User: How does a nanobody grip a surface where greasy side chains lie among acids and bases, covering the former without stranding the charges? The target is a nucleotidyltransferase from Campylobacterales.

Target sequence: MNEKELILHKLILLKPEISKEYHITSIALFGSFARGEQTPNSDVDVLVDFSDTPDLLRFIELEEKIKAVLGRNVDLVPRRKLRAELFEQIENEKIAV

Starting nanobody: QVQLVESGGGVVQPGRSLRLSCAASGSTDDLFGLGWYRQAPGKQRELVASIFDIGDTPNYADSVKGRFTISRDNSKNTMYLQMNSLKPEDTAVYYCYARQLRILSRRSIRSVDYWGQGTQVTVSS

Computed backbone of the complex, before any changes:
Amino acid sequence: MNEKELILHKLILLKPEISKEYHITSIALFGSFARGEQTPNSDVDVLVDFSDTPDLLRFIELEEKIKAVLGRNVDLVPRRKLRAELFEQIENEKIAV
Amino acid sequence: QVQLVESGGGVVQPGRSLRLSCAASGSTDDLFGLGWYRQAPGKQRELVASIFDIGDTPNYADSVKGRFTISRDNSKNTMYLQMNSLKPEDTAVYYCYARQLRILSRRSIRSVDYWGQGTQVTVSS
Repeated sequence: MNEKELILHKLILLKPEISKEYHITSIALFGSFARGEQTPNSDVDVLVDFSDTPDLLRFIELEEKIKAVLGRNVDLVPRRKLRAELFEQIENEKIAV
Repeated sequence: QVQLVESGGGVVQPGRSLRLSCAASGSTDDLFGLGWYRQAPGKQRELVASIFDIGDTPNYADSVKGRFTISRDNSKNTMYLQMNSLKPEDTAVYYCYARQLRILSRRSIRSVDYWGQGTQVTVSS
């Protein structure tokens, strides 16, 4: 199982718990891991959307939980903060979990 | 890059007020998490007040709820912490915190944390 497949597998297993606890409506892998261009030091970029937006402490808590499961640094990106000029690129490369 | 500079700390008697300011400079677009942390001697740094997104209701630690108010003046790129009814337990170094979605290149997006240098607040009778 390659790194991308392992990351996706871990996210798929985690998704039910975190979606329920944090009201997540979508979660996707994007960035270098989704493109297969990661290096040993690459962060895992995770796009998330919520039906009920968490406060900052809860958002940081979620990010740390994902980081702990993946064993890598995670950039958790709320979809609502995604700049319009990046939208097409990320939509084209993302892998829904 | 974003630089955060705190001011307004000092020594005050219990029951008094202080207003902390956090001036942000640099490329301040796309900040999506703002907050105040504090660290008392021998304790871990704790988040006491935060704003996750523009328009969100601020959130507070139970120990400061009703006494502290976080606010933001976008025209000045400045965040404030109004601290009323100060107690000796509020004695700490207070840190301004911001999180930014930073675009390094069209292929690289990164979430970056920024911290101020800290300002000392001492509540002593």

Expert: It needs nonpolar surfaces that fit closely and polar partners for any charges it buries. None of these binders has been made or assayed, so every structure and outcome is a prediction. Numbering runs sequentially along each chain, not by an antibody scheme. Each round makes substitutions in the parent, the best binder so far.

User: True or false: Tyr97Trp in CDR3 changes predicted binding very little.

Expert: False; predicted binding deteriorates, so the parent stays. Tyrosine rests against the target's Leu56, and tryptophan also reaches Ile60. That added contact doesn't explain the loss; perhaps the larger ring fits awkwardly.

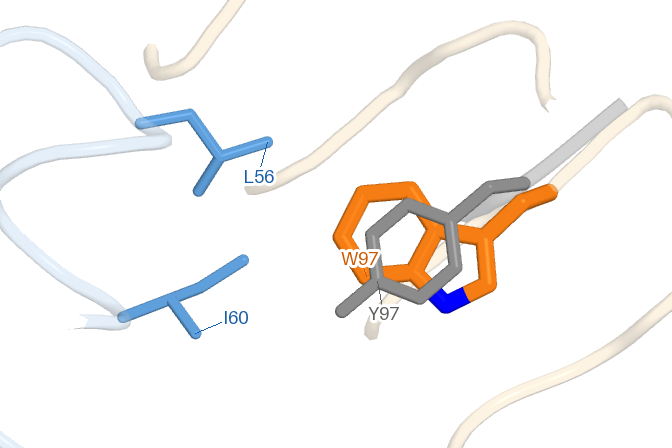
Tyr97Trp near target Leu56 and Ile60, with the old side chain gray, the new one orange and target residues blue. In every panel, a dashed line is a polar contact in that particular model; a bond that most other predictions lack is treated as absent in the text.

User: How does Arg99Lys, also in CDR3, fare against the parent?

Expert: It is predicted to fare better and becomes the parent. Lysine keeps arginine's salt bridge to the target's Glu63 and adds packing against Phe59. Its slimmer tip may let it serve both the acid and the ring.

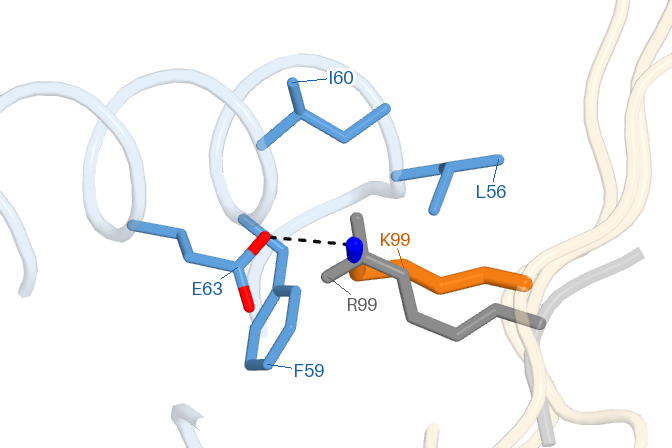
Arg99Lys with target Leu56, Phe59, Ile60 and Glu63.

User: After Leu34His in CDR1 and Phe52Met in CDR2, how well does it bind?

Expert: Less well, by prediction, so both are dropped. Either residue at 34 only grazes the target's Leu56. Methionine keeps the ring's contacts with target Asp55, Leu56 and Phe59 but loses Thr53 and Pro54, while binder Phe32 leaves target Pro78. Reduced coverage may be responsible, though neither substitution is isolated.

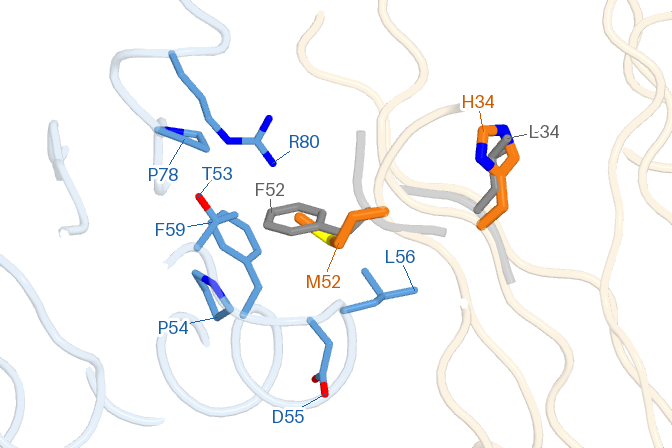
Phe52Met and Leu34His with the target's Thr53 to Leu56 stretch and Phe59.

User: True or false: Leu31Met with Phe32Ile, in CDR1, barely alters predicted binding.

Expert: False; predicted binding improves, and both carry forward. Methionine, like leucine, just brushes the target's Lys81. Isoleucine meets target Phe59, Pro78 and Lys81 as phenylalanine does. The contacts neither explain the gain nor single out a substitution.

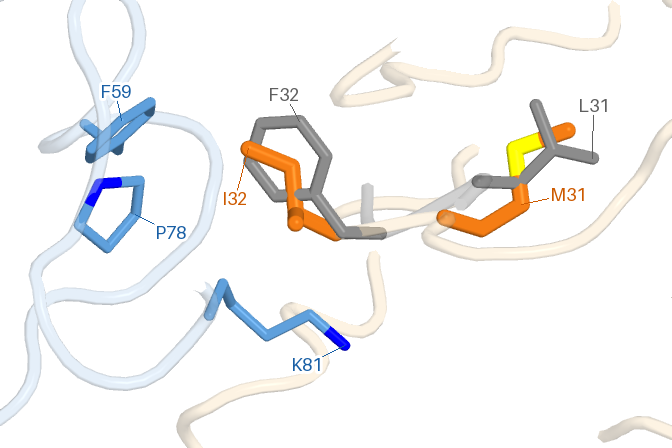
Phe32Ile and Leu31Met with target Phe59, Pro78 and Lys81.

User: How does Asn59Met in CDR2 with Ser105Ala in CDR3 compare?

Expert: About equally in the prediction, so the parent remains. Methionine still touches the target's Asp55 but loses asparagine's hydrogen bond to it. Neither residue at 105 has a lasting contact. That bond looks dispensable, unless shifts elsewhere compensate.

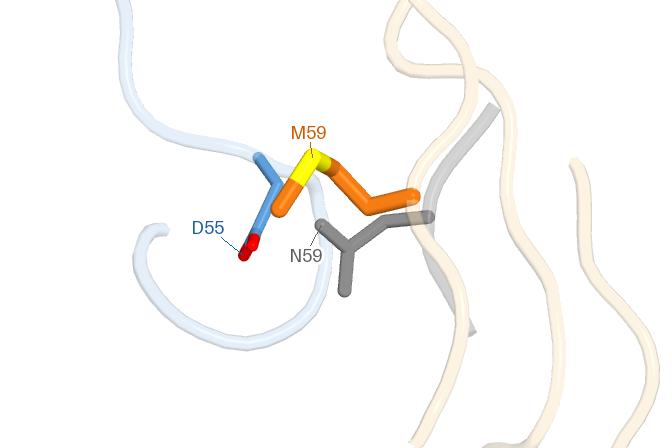
Asn59Met beside target Asp55.

User: After Phe52Leu alone, how well does it bind?

Expert: Far less well, by prediction, and it is discarded. Phenylalanine covers the target's Thr53 through Leu56 plus Phe59, whereas leucine scarcely reaches Leu56. As methionine hinted, this patch seems to need a broad, flat ring.

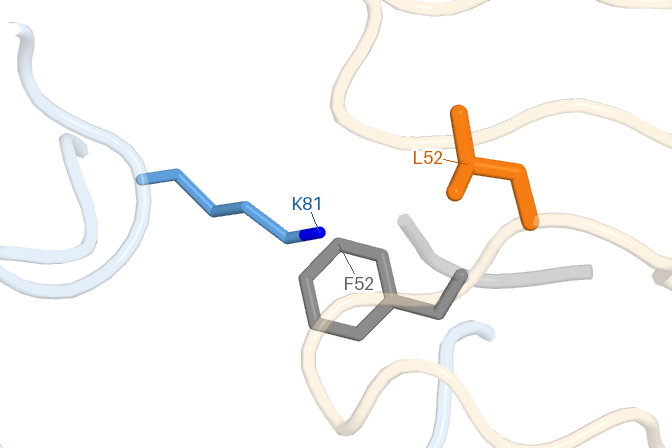
Phe52Leu near target Lys81, with the old binder superimposed on the new pose.

User: True or false: Gly55Lys in CDR2 with Leu101Trp in CDR3 leaves predicted binding much the same.

Expert: False; predicted binding weakens, and neither is kept. Glycine only skims the target's Thr53; lysine hydrogen-bonds to that backbone and touches Pro54 and Asp55. Tryptophan adds target Pro78 to leucine's Val77 and Lys81, but binder Ile32 loses Pro78 and Lys81. The indole may crowd it out, though lysine could also contribute.

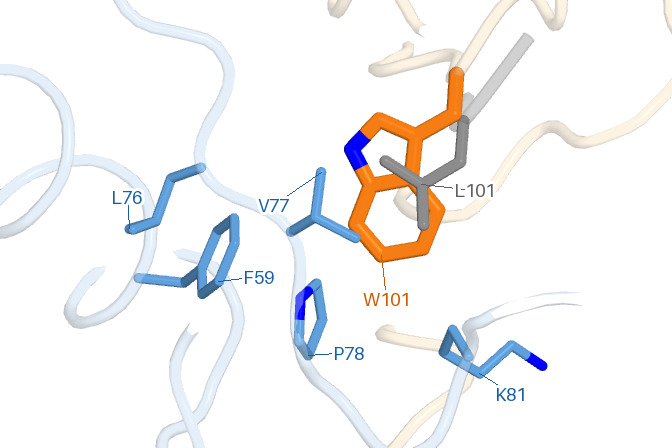
Leu101Trp among target Phe59, Val77, Pro78 and Lys81.

User: How does Leu34Asn fare?

Expert: About equally in the model, leaving the parent unchanged. Both side chains hardly meet the target's Leu56, so polarity here may matter little. Elsewhere, binder Arg110 gains a salt bridge to target Asp45, while binder Asp53 loses its bridge to Lys81.

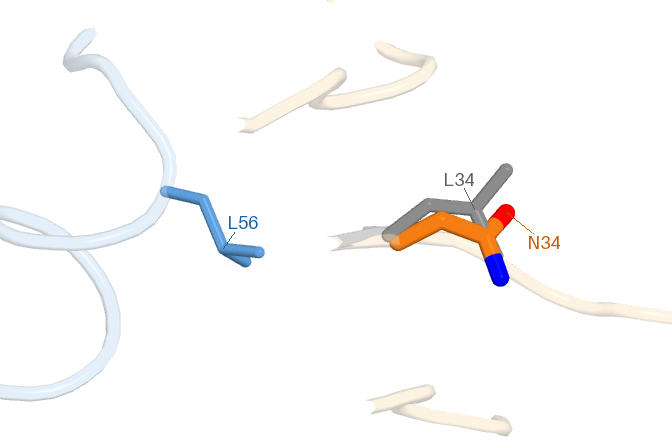
Leu34Asn near target Leu56.

User: After Asp53Glu in CDR2 and Ile109Phe in CDR3, how well does it bind?

Expert: The prediction is less well, so both go. The longer glutamate loses aspartate's salt bridge to the target's Lys81. Phenylalanine extends isoleucine's contact with target Leu86 to Phe30, Leu82 and Ile90, yet binder Ile32 and Leu101 each lose packing. The bridge also disappears with Leu34Asn at no evident cost, so it may not be the explanation.

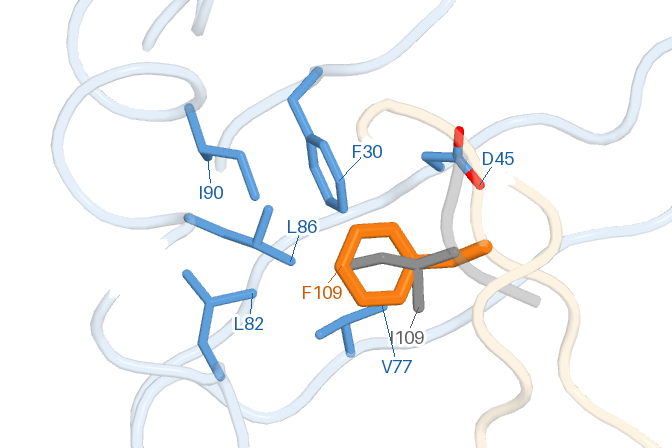
Ile109Phe among target Phe30, Leu82, Leu86 and Ile90.

User: True or false: Leu34Ile with Arg106Gly, in CDR3, hardly changes predicted binding.

Expert: True, and the parent stands. Position 34 stays at the fringe of the target's Leu56. Glycine gives up arginine's hydrogen bond to the backbone of target Glu85, which suggests that bond contributes little here.

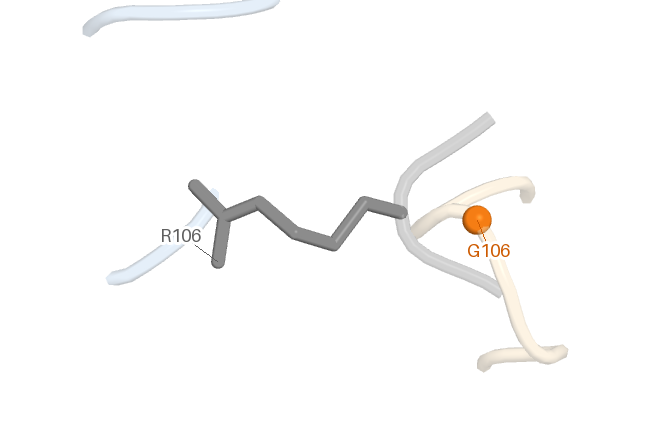
Arg106Gly, with the old binder superimposed on the new pose and no target residue close enough to draw.

User: How does Ser50Asp in CDR2 with Ile103Met in CDR3 do?

Expert: It is predicted to fare much worse and is dropped. Serine sits against the target's Leu56. Aspartate adds hydrogen bonds to the backbone of target Leu56 and Leu57, but brings negative charge close to Asp55. Methionine keeps isoleucine's contacts with target Arg83 and Leu86 and adds Glu85. Repulsion is the likelier cause, though it isn't tested separately.

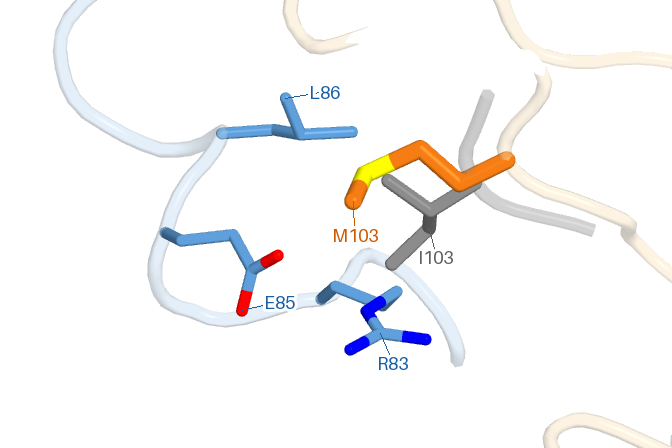
Ile103Met with target Arg83, Glu85 and Leu86.

User: After Ile54Val in CDR2, how well does it bind?

Expert: Probably about as well, by prediction, so isoleucine stays. It lies against the target's Thr53, Pro78 and Lys81, while the shorter valine only brushes Lys81. That packing appears to count for little.

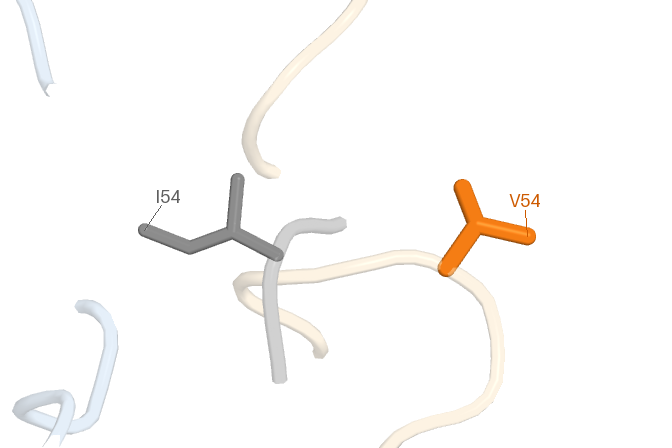
Ile54Val, with the old binder superimposed on the new pose and no target residue within drawing range.

User: True or false: Pro58Ile in CDR2 with Ser111Thr in CDR3 makes little predicted difference.

Expert: False; predicted binding improves, giving a new parent. Position 58 has no persistent contact either way. Threonine keeps serine's hydrogen bond to the target's Glu63 and its backbone bond to Asp75, and adds a side-chain bond to Asp75. Its methyl may orient the hydroxyl between these acids, but replacing proline could also help by freeing CDR2, where Ile54 and Thr57 gain contacts.

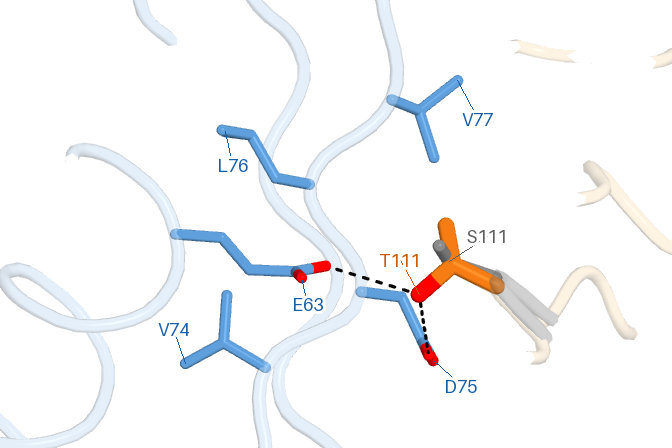
Ser111Thr with target Glu63 and Val74 through Val77.

User: How does Gly33Tyr in CDR1 with Arg106Ser fare?

Expert: Much worse in the prediction, so neither survives. Glycine barely reaches the target's Leu56; tyrosine bonds to the Pro54 backbone and covers Asp55, Leu56 and Phe59. Meanwhile binder Phe52 loses Pro54 and Asp55, and binder Ile32 loses Phe59. Serine forfeits arginine's contacts with target Glu85 and Leu86. Since glycine at 106 was tolerated earlier, tyrosine displacing its neighbours is the stronger suspect.

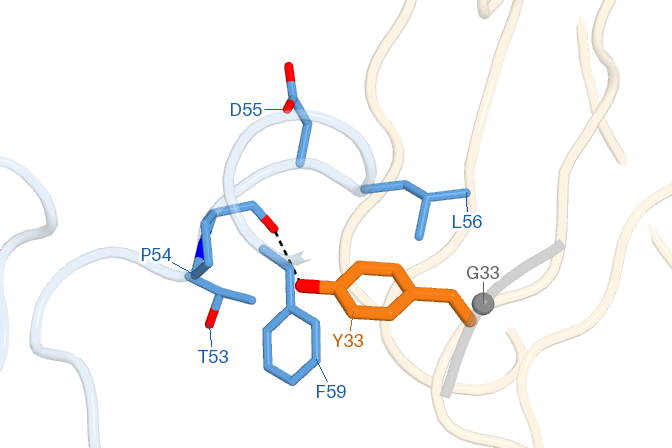
Gly33Tyr with target Thr53 through Leu56 and Phe59.

User: After Tyr97Leu, how well does it bind?

Expert: Far less well, by prediction, and tyrosine is retained. In this parent tyrosine touches the target's Leu56 and Ile60, as does leucine, so the contacts leave the drop unexplained. With tryptophan also worse, tyrosine's particular shape or hydroxyl may matter.

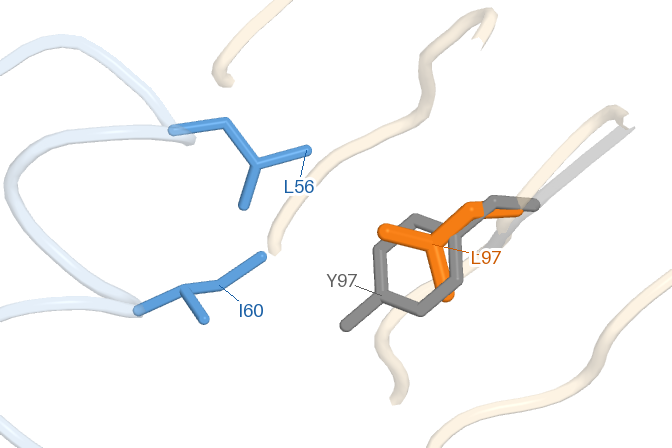
Tyr97Leu against target Leu56 and Ile60.

User: True or false: Leu34Val changes predicted binding very little.

Expert: True, so the parent is kept. Valine, like leucine, only skims the target's Leu56, consistent with a peripheral position.

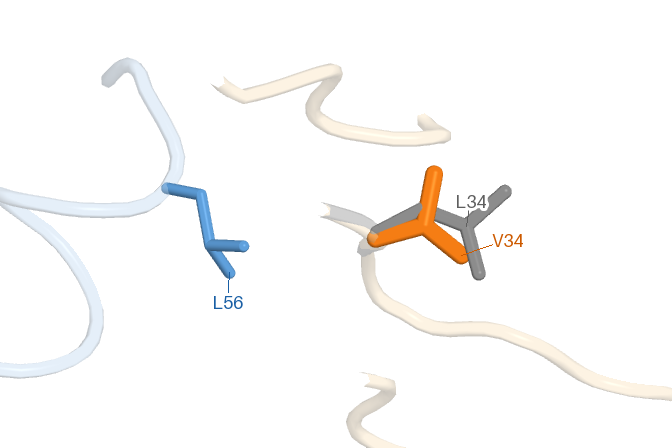
Leu34Val near target Leu56.

User: Which design comes out best?

Expert: The one carrying Leu31Met, Phe32Ile, Pro58Ile, Arg99Lys and Ser111Thr. It is predicted to bind far better than the start, with a confidently modelled interface.

Its sequence: QVQLVESGGGVVQPGRSLRLSCAASGSTDDMIGLGWYRQAPGKQRELVASIFDIGDTINYADSVKGRFTISRDNSKNTMYLQMNSLKPEDTAVYYCYAKQLRILSRRSIRTVDYWGQGTQVTVSS

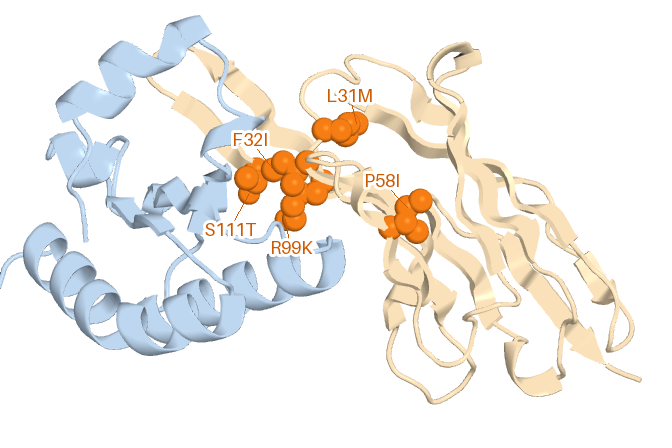
The final complex, with the target pale blue, the binder pale orange and side chains that differ from the start as orange spheres.

User: What does this target want from a binder?

Expert: The predictions favor a close fit around the target's Leu56 and Phe59, with phenylalanine at binder position 52 and tyrosine at 97. Beside these, they favor lysine at 99, pairing with target Glu63 while touching Phe59, and threonine at 111, bonding to Glu63 and Asp75. Threonine, like the nonpolar Met31 and Ile32, is supported only as part of a pair of substitutions.

The modelled interface also uses binder Leu101, Ile103 and Ile109 for packing, and matches binder Asp30 with target Arg83, Asp53 with Lys81, and Arg110 with Asp43, Asp45 and Asp75. Binder positions 34, 54, 59, 105 and 106 look more forgiving.

The predictions argue against replacing the rings at 52 and 97 and, less directly, against an acid at 50 or bulky aromatics at 33, 101 and 109. Extra contacts are no guarantee of gain, especially when neighbouring side chains lose theirs.